A glutamate on a strand, sharing a surface with leucines and a methionine, was the most distinctive residue of this site on NADH dehydrogenase [ubiquinone] 1 alpha subcomplex assembly factor 3 from Polymorphobacter arshaanensis. Beside it ran a helix bearing both hydrophobic and charged side chains. All structures and outcomes here were computed rather than measured, with each effect resting on a predicted interface score.

Target: MRPKTRRAANASRRVPNALRRASSRMLKFEPQHTDALLVEGYAGRGFVVGGNVWPEGVLVSARAVWALTALDCDAFTALETAEPAIELVLIGTGSTMQRPDLALLKALQAKGWATEFMDSRAAARTYNVLVNEGRHVAAGLLAT

Starting design: SRAERLFATLVRVALLQMADFFENYPELATDEQRATARDVRDNPKRYTIEEMRAIVDEMWALAQ

Predicted starting complex, target first:
């Protein structure tokens, strides 16, 4: 069993009992950058997220991860119900930077998401930094 | 606001891309420019968002 690591926790904070109970019941709704799903590493052409290998690619957000095998509009549908709402989608285009189809970019932007694209490993690093800063970001990463 | 958060996030993305670019193509920047890019990447609390944007804008202009 891994020990639980508290991030510079303020153990002596005075919180009213009602707020403390509400925080306990709703802890899963406040994405802490320490609790967020990260791209933990690489495995072959794929990624390690949530302790699992995703060999064909991955769609990741702070709270959820899915397999991703192609950069098409349907691959991002799961982000529509994310809480908090996603503001930026990073698009990892594989081993090298490639401009995604304009139709994809327009479809994602029509859902209210800004988009940025780069090679998949740059996208993974960028995603980890942004999500650890508490930003509302997701990444769709093709295998390299 | 949502717009302000998005703006700050996009500036951060540009800064991280710039830092990665200079790591991959170090000949396109001076040693001082590369050190600045690393510092802003690794120590963002030393900088306001406006300062980060100014750094990105200046360095992208030089990379052209």
């Amino acid at each position: 069993m891994r020990p639980k690591t508290r991030r510079a926790a303020n153990a002596s904070r005075r919180v009213p009992n009602a707020l403390r109970r509400a925080s306990s019941r709703m802890l899963k709704f406040e994405p802490q950058h320490t609790d967020a799903l990260l791209v933990e590493g690489y495995a072959g052409r794929g990624f390690v997220v949530g302790g699992n290998v995703w060999p064909e690619g991955v769609l990741v957000s702070a709270r959820a991860v899915w397999a991703l095998t192609a950069l098409d509009c349907d691959a991002f549908t799961a982000l529509e119900t994310a809480e908090p709402a996603i503001e930026l989608v990073l698009i990892g285009t594989g081993s090298t930077m490639q401009r995604p189809d304009l139709a994809l970019l327009k479809a994602l932007q029509a859902k209210g998401w800004a988009t940025e694209f780069m090679d998949s490993r740059a996208a993974a690093r960028t995603y980890n930094v942004l999500v650890n800063e508490g930003r509302h970001v997701a990444a769709g990463l093709l295998a390299t | 606001s949502r717009a302000e958060r998005l703006f700050a996030t996009l500036v951060r993305v540009a800064l991280l891309q710039m830092a990665d670019f200079f790591e991959n193509y170090p000949e396109l920047a001076t040693d001082e420019q590369r050190a600045t890019a690393r510092d802003v990447r690794d120590n963002p609390k030393r900088y306001t968002i406006e300062e980060m944007r100014a750094i990105v804008d200046e360095m992208w202009a030089l990379a052209q």

The 64-residue binder initially met the target through its first helix. Each round modified the parent, the best design up to that point.

## Round 1

T9D, L10T and Q17K together came out far behind in the prediction, with no reliable binding mode. In the parent, Thr9 had rested against the target's Leu130 and Arg135, and Leu10 against Leu88 and Glu116, while Gln17 only grazed the target. Putting a charge and a small polar group against those leucines probably spoiled the hydrophobic contact.

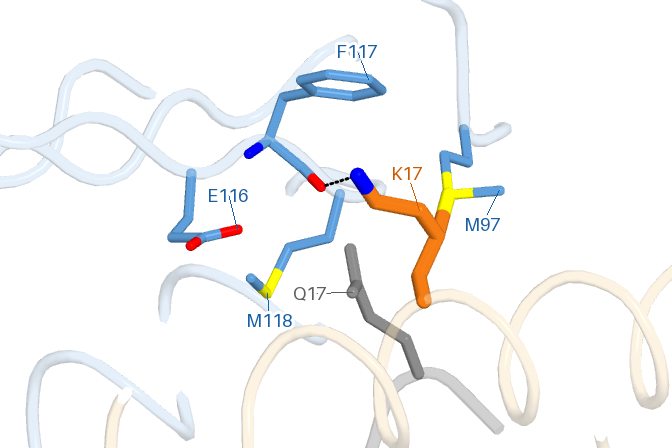
Q17K near target Met97, Glu116, Phe117 and Met118, with the old side chain gray, the new one orange and target residues blue. The close-ups each come from a single predicted structure, whose polar contacts are dashed; a bond that most other predictions lack is treated as absent in the text.

## Round 2

A14F with D57R was far inferior by the score. Neither Ala14, in the binder's first helix, nor Asp57, in its third, had made steady contact with the target. The variant could not be placed with confidence, and the contacts did not explain why.

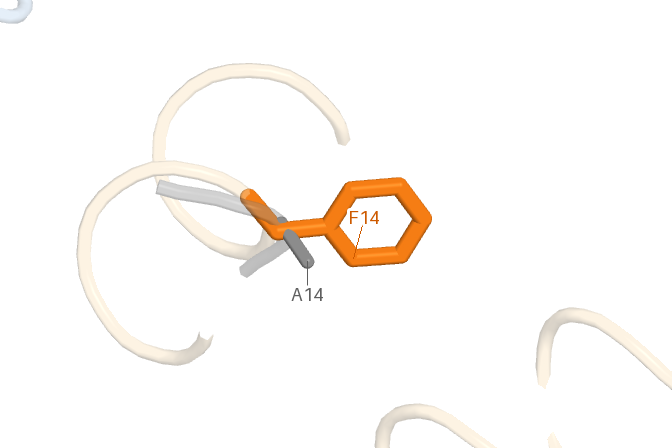
A14F laid onto the parent's pose, with no target residue close enough to be drawn.

## Round 3

A8S, L10Y and L16W were predicted to be very damaging and left the pose uncertain. Binder Ala8 had only brushed target Arg135, but Leu10 lay on the target's strands and Leu16 on its helix, at Thr126 and Val129. Aromatic rings may have been too bulky for places that leucine already filled.

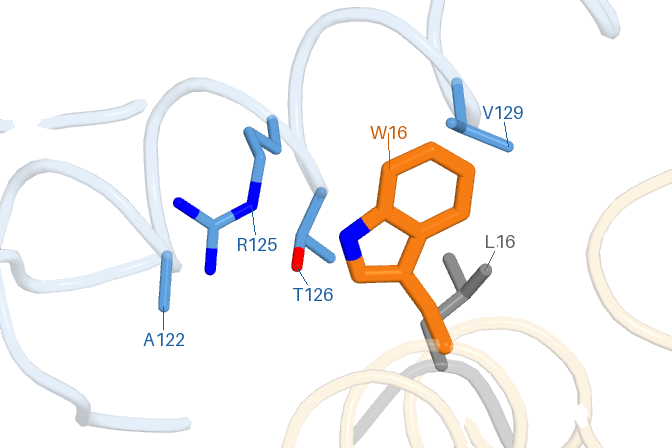
L16W laid onto the parent's pose beside target Ala122, Arg125, Thr126 and Val129.

## Round 4

R5K and D20N came out behind in the prediction. Binder Arg5 had formed a salt bridge with target Glu87, which the shorter lysine hardly reached in the shifted pose. Asn20 replaced the salt bridge to target Arg125 with a hydrogen bond. Both substitutions looked conservative, yet each gave up a charge pairing, the likely cost.

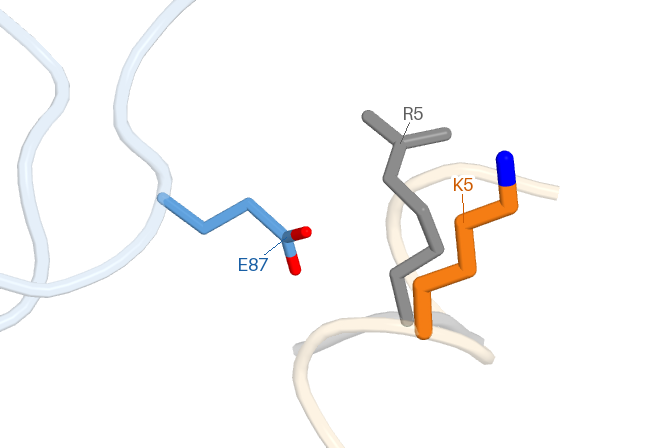
R5K beside target Glu87, with the old binder laid onto the new pose.

## Round 5

With L10Y, R12N and L16R, the design was far inferior by the score, and no dependable pose emerged. Binder Arg12 had lain on target Leu130 and paired with Glu133, a role for which asparagine lacks both length and charge. Tyr10 and Arg16 also put polar groups where leucines had packed, so any of the substitutions could have contributed.

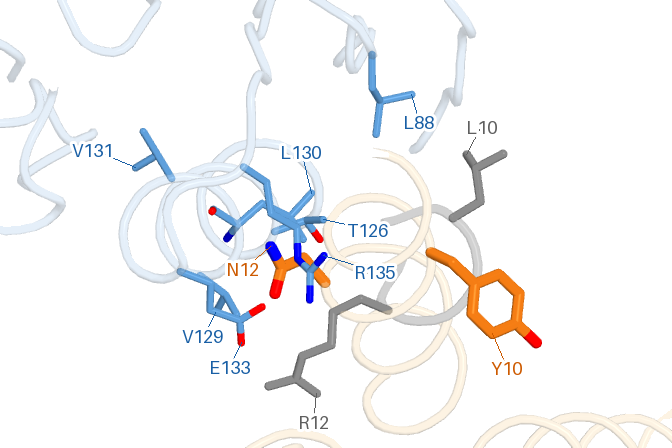
L10Y and R12N laid onto the parent's pose, with target residues including Leu88, Leu130, Glu133 and Arg135.

## Round 6

A3E, A8S and D20E were predicted to be advantageous, and this variant became the parent. The new Ser8 hydroxyl hydrogen-bonded to target Arg135, which alanine had only skimmed, and binder Arg12 settled against that same residue as the pose moved. Glu20 kept the salt bridge to target Arg125, while position 3 stayed clear of the interface. The contacts around Arg135 offered a plausible explanation, though no substitution was tested alone.

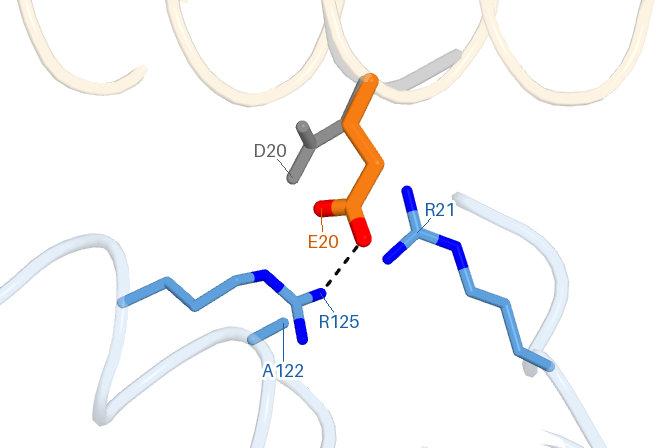
D20E with target Arg21, Ala122 and Arg125, the old binder laid onto the new pose.

## Round 7

L6Y and V13L fell far behind in the prediction. Tyr6 retained leucine's contacts with target Glu87 and Ala114, and Leu13 pressed on Leu88 and Glu116, which valine had touched lightly. The pose shifted, however. Binder Arg5 gained a hydrogen bond to target His136 and Leu16 reached Leu130, but Thr9 lost its hold on Leu130 and Arg135, and Arg2 its bond to the Gly112 backbone. The added bulk may have pushed the helix out of place.

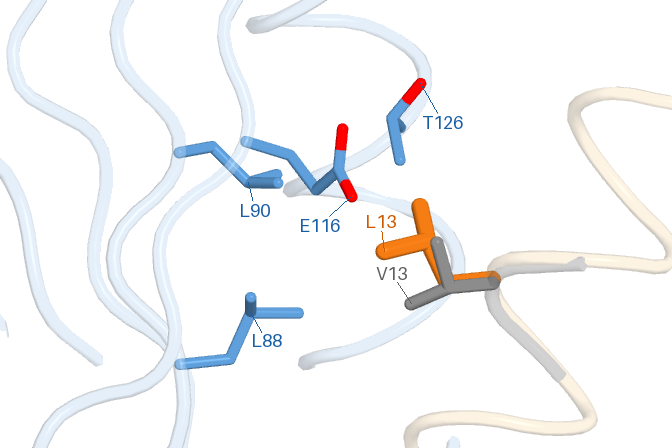
V13L among target Leu88, Leu90, Glu116 and Thr126, with the old binder laid onto the new pose.

## Round 8

R2N, R12Y and Y25L were predicted to be severely damaging, with no trustworthy placement. Binder Arg2 had contacted target Glu87 and the Gly112 backbone, whereas Tyr25 sat in a loop without steady target contact. Replacing Arg12 relieved a like-charge approach to target Arg135 but removed the salt bridge to Glu133, possibly a poor trade.

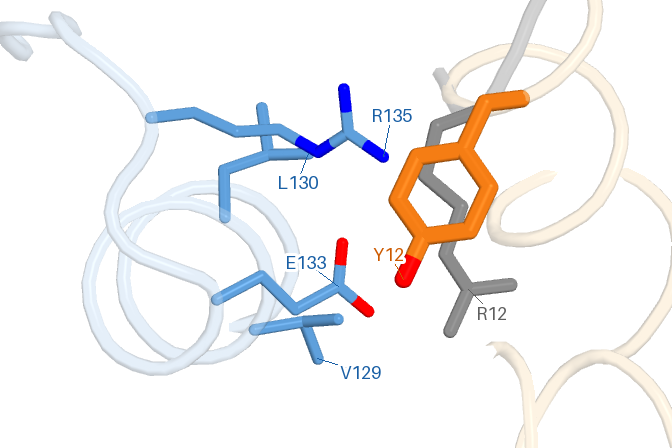
R12Y laid onto the parent's pose near target Val129, Leu130, Glu133 and Arg135.

## Round 9

L6Y paired with Q17S was far inferior by the score and gave no convincing pose. Binder Gln17 had only grazed target Phe117 and Met118, while Leu6 fitted against Glu87 and Ala114. Since Tyr6 had also featured in round 7, suspicion fell on its larger ring.

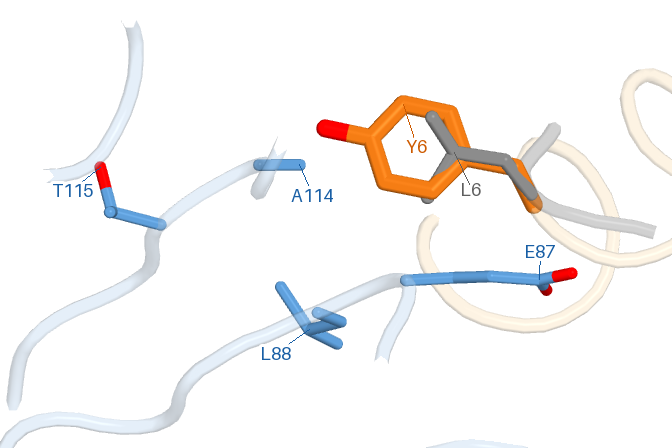
L6Y laid onto the parent's pose beside target Glu87, Leu88, Ala114 and Thr115.

## Round 10

E20D and D57L were predicted to be tolerated, scoring about level with the parent, which was retained. Binder Asp20 still paired with target Arg125 in a shifted pose, and Leu57 merely brushed the target's Ala8 and Ala9. Negative charge at position 20 appeared to matter more than side-chain length.

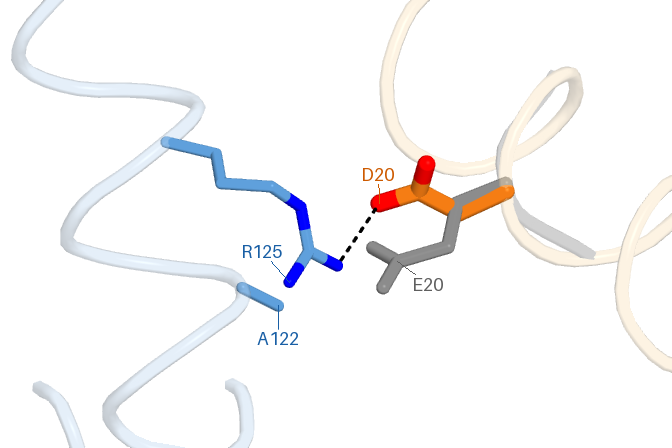
E20D beside target Ala122 and Arg125, with the old binder laid onto the new pose.

## Round 11

R5T, L6R and D57E came out behind in the prediction. Thr5 could not maintain the salt bridge to target Glu87. Arg6 stayed on Ala114 and bonded to the Gly112 backbone, but binder Arg2 lost its own contacts there, and Glu57 made none. As the pose moved, binder Leu10 slid from Leu88 to Ala114 and Leu16 gained Leu130. As in round 4, the lost pairing with Glu87 was a likely contributor.

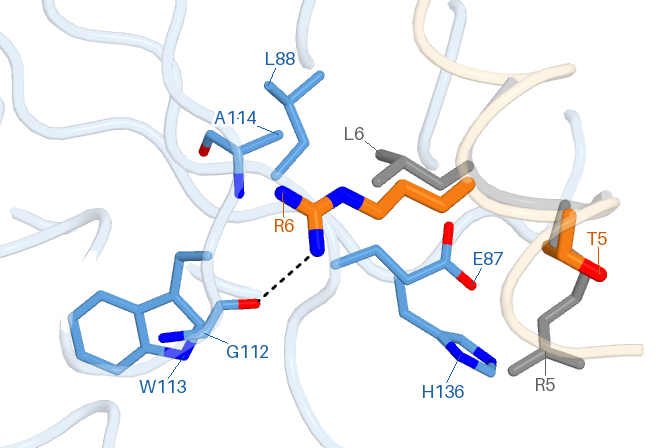
R5T and L6R with target residues including Glu87, Gly112, Ala114 and His136.

## Round 12

E23R and D57R proved far superior by the score and were carried forward. Arg57 lay against target Phe117, where aspartate had made no steady contact, and in the shifted pose binder Arg53 formed a salt bridge with Glu116 and a hydrogen bond to the Thr115 backbone. Recruiting the third helix apparently outweighed the loss of binder Arg2's contacts and of Arg5's packing on target His136. Arg23 itself only brought a like charge near target Arg125. D57R had also been part of round 2, so its effect seemed to depend on the surrounding sequence.

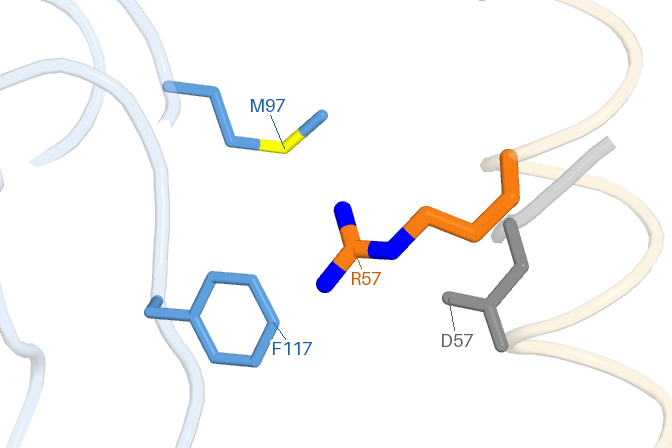
D57R near target Met97 and Phe117, with the old binder laid onto the new pose.

## Round 13

L16R, E20R and R23L were predicted to be highly damaging, and the model found no credible pose. Leu23 removed a like charge near target Arg125, but Arg20 turned that residue's salt-bridge partner into a probable source of repulsion. Arg16 also placed a charge where leucine had covered target Thr126 and Val129.

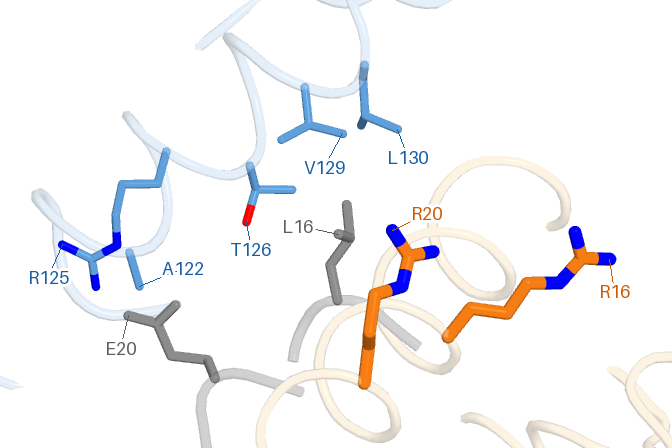
E20R and L16R laid onto the parent's pose, with target residues including Arg125, Thr126 and Val129.

## Round 14

A19R, R23E and R46D left the score essentially unchanged, and the parent stayed. None of the new side chains touched the target steadily. Restoring binder Glu23 removed the like charge near target Arg125 without any evident effect, which pointed to D57R as the more useful substitution of round 12.

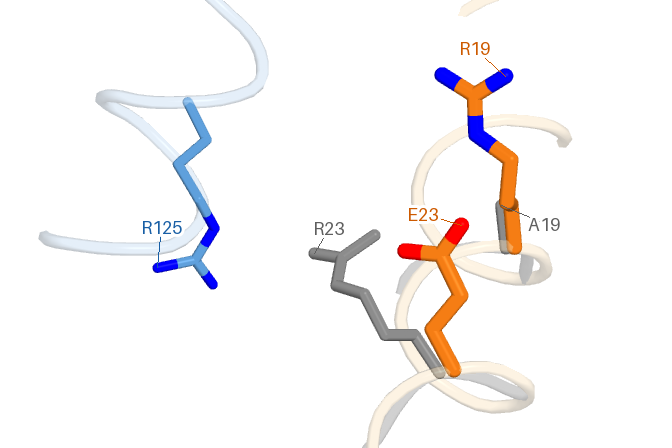
R23E and A19R with target Arg125.

## Round 15

S8A, E20A and R53G landed far behind in the prediction, without a reliable pose. They removed the binder side chains that had bonded to target Arg135, Arg125 and Glu116, respectively, and glycine may also have loosened the third helix. The individual costs could not be separated.

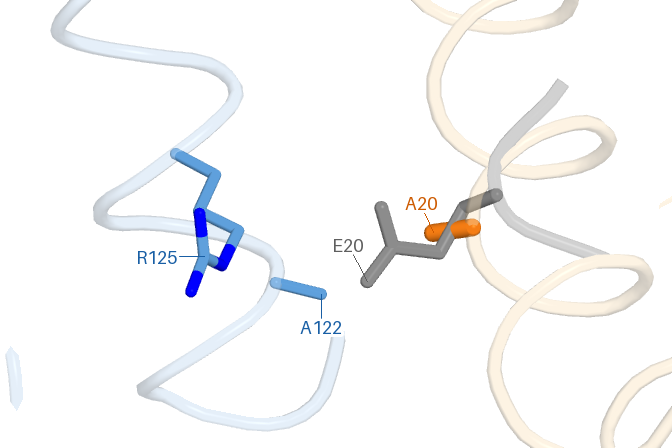
E20A beside target Ala122 and Arg125.

## Round 16

V13A, E20N and R53V made the design far inferior by the score, leaving its placement uncertain. Binder Val13 had packed on target Glu116 and Arg53 had paired with it, so this glutamate probably lost both cover and a countercharge. Asn20 again gave up the negative charge facing target Arg125.

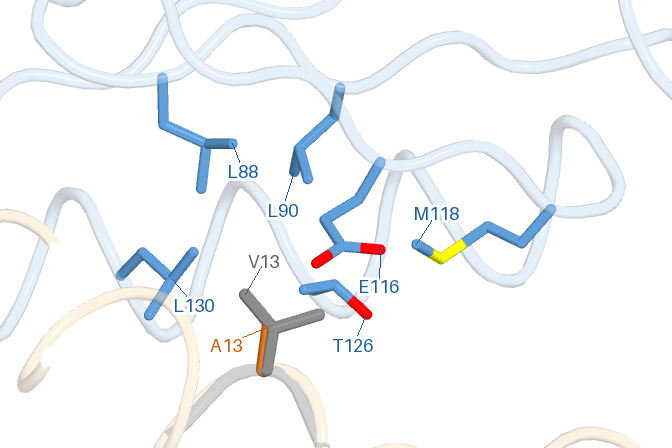
V13A laid onto the parent's pose, with target residues including Leu88, Glu116, Met118 and Leu130.

## Round 17

A14F, Q17M and W60Y came out ahead in the prediction and were kept. Phe14 reached target Glu116 and Tyr60 reached Met97, both from positions that had lacked steady contact. Met17 lay on target Met118 as glutamine had, but with a more hydrophobic side chain. Binder Arg53 lost its bond to the Thr115 backbone. Broader packing probably explained the gain, although the credit was shared. A14F and D57R, so unfavorable in round 2, now coexisted in a different background.

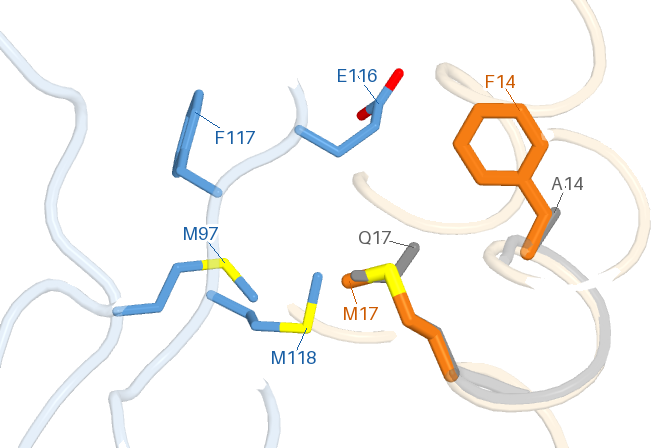
Q17M and A14F with target Met97, Glu116, Phe117 and Met118.

## The resulting design

The round 17 variant was the best overall, far superior to the start by the score and with a confidently predicted interface. It carried A3E, A8S, A14F, Q17M, D20E, E23R, D57R and W60Y.

Final design: SREERLFSTLVRVFLLMMAEFFRNYPELATDEQRATARDVRDNPKRYTIEEMRAIVREMYALAQ

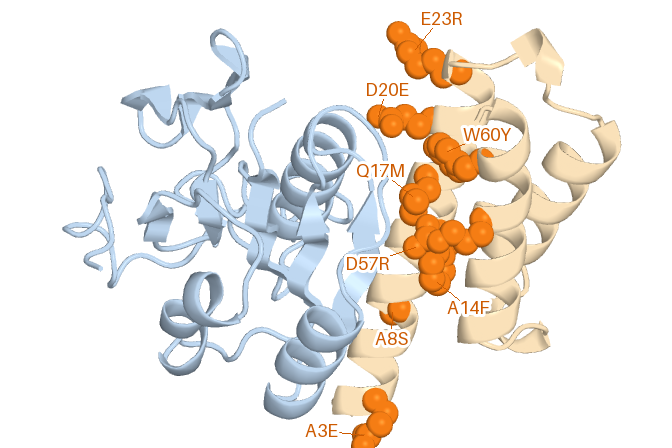
The final complex, with the target pale blue, the binder pale orange and side chains that differ from the start as orange spheres.

## What the target wants

The predictions favored a first helix with a modestly sized, largely hydrophobic face: Leu6 on target Glu87 and Ala114, Thr9 on Leu130 and Arg135, Leu10 on Leu88, Val13 on Glu116 and Leu16 on Val129. Around that face they favored polar partners, with binder Arg5 for target Glu87, Ser8 for Arg135, Arg12 for Glu133 and either acidic residue at position 20 for Arg125.

The best models also surrounded the strand glutamate, target Glu116, with binder Phe14 and salt bridges from Arg53 and Arg57. Nearby, Arg57 packed on target Phe117, Met17 on Met118 and Tyr60 on Met97. Binder positions 19, 23 and 46 appeared permissive.

The predictions disfavored combinations that put aromatic bulk or charge at binder positions 6, 10 or 16, resized Val13, or removed the charge pairings at 5, 12, 20 or 53. Because substitutions always came in groups, these preferences remained inferences about individual residues.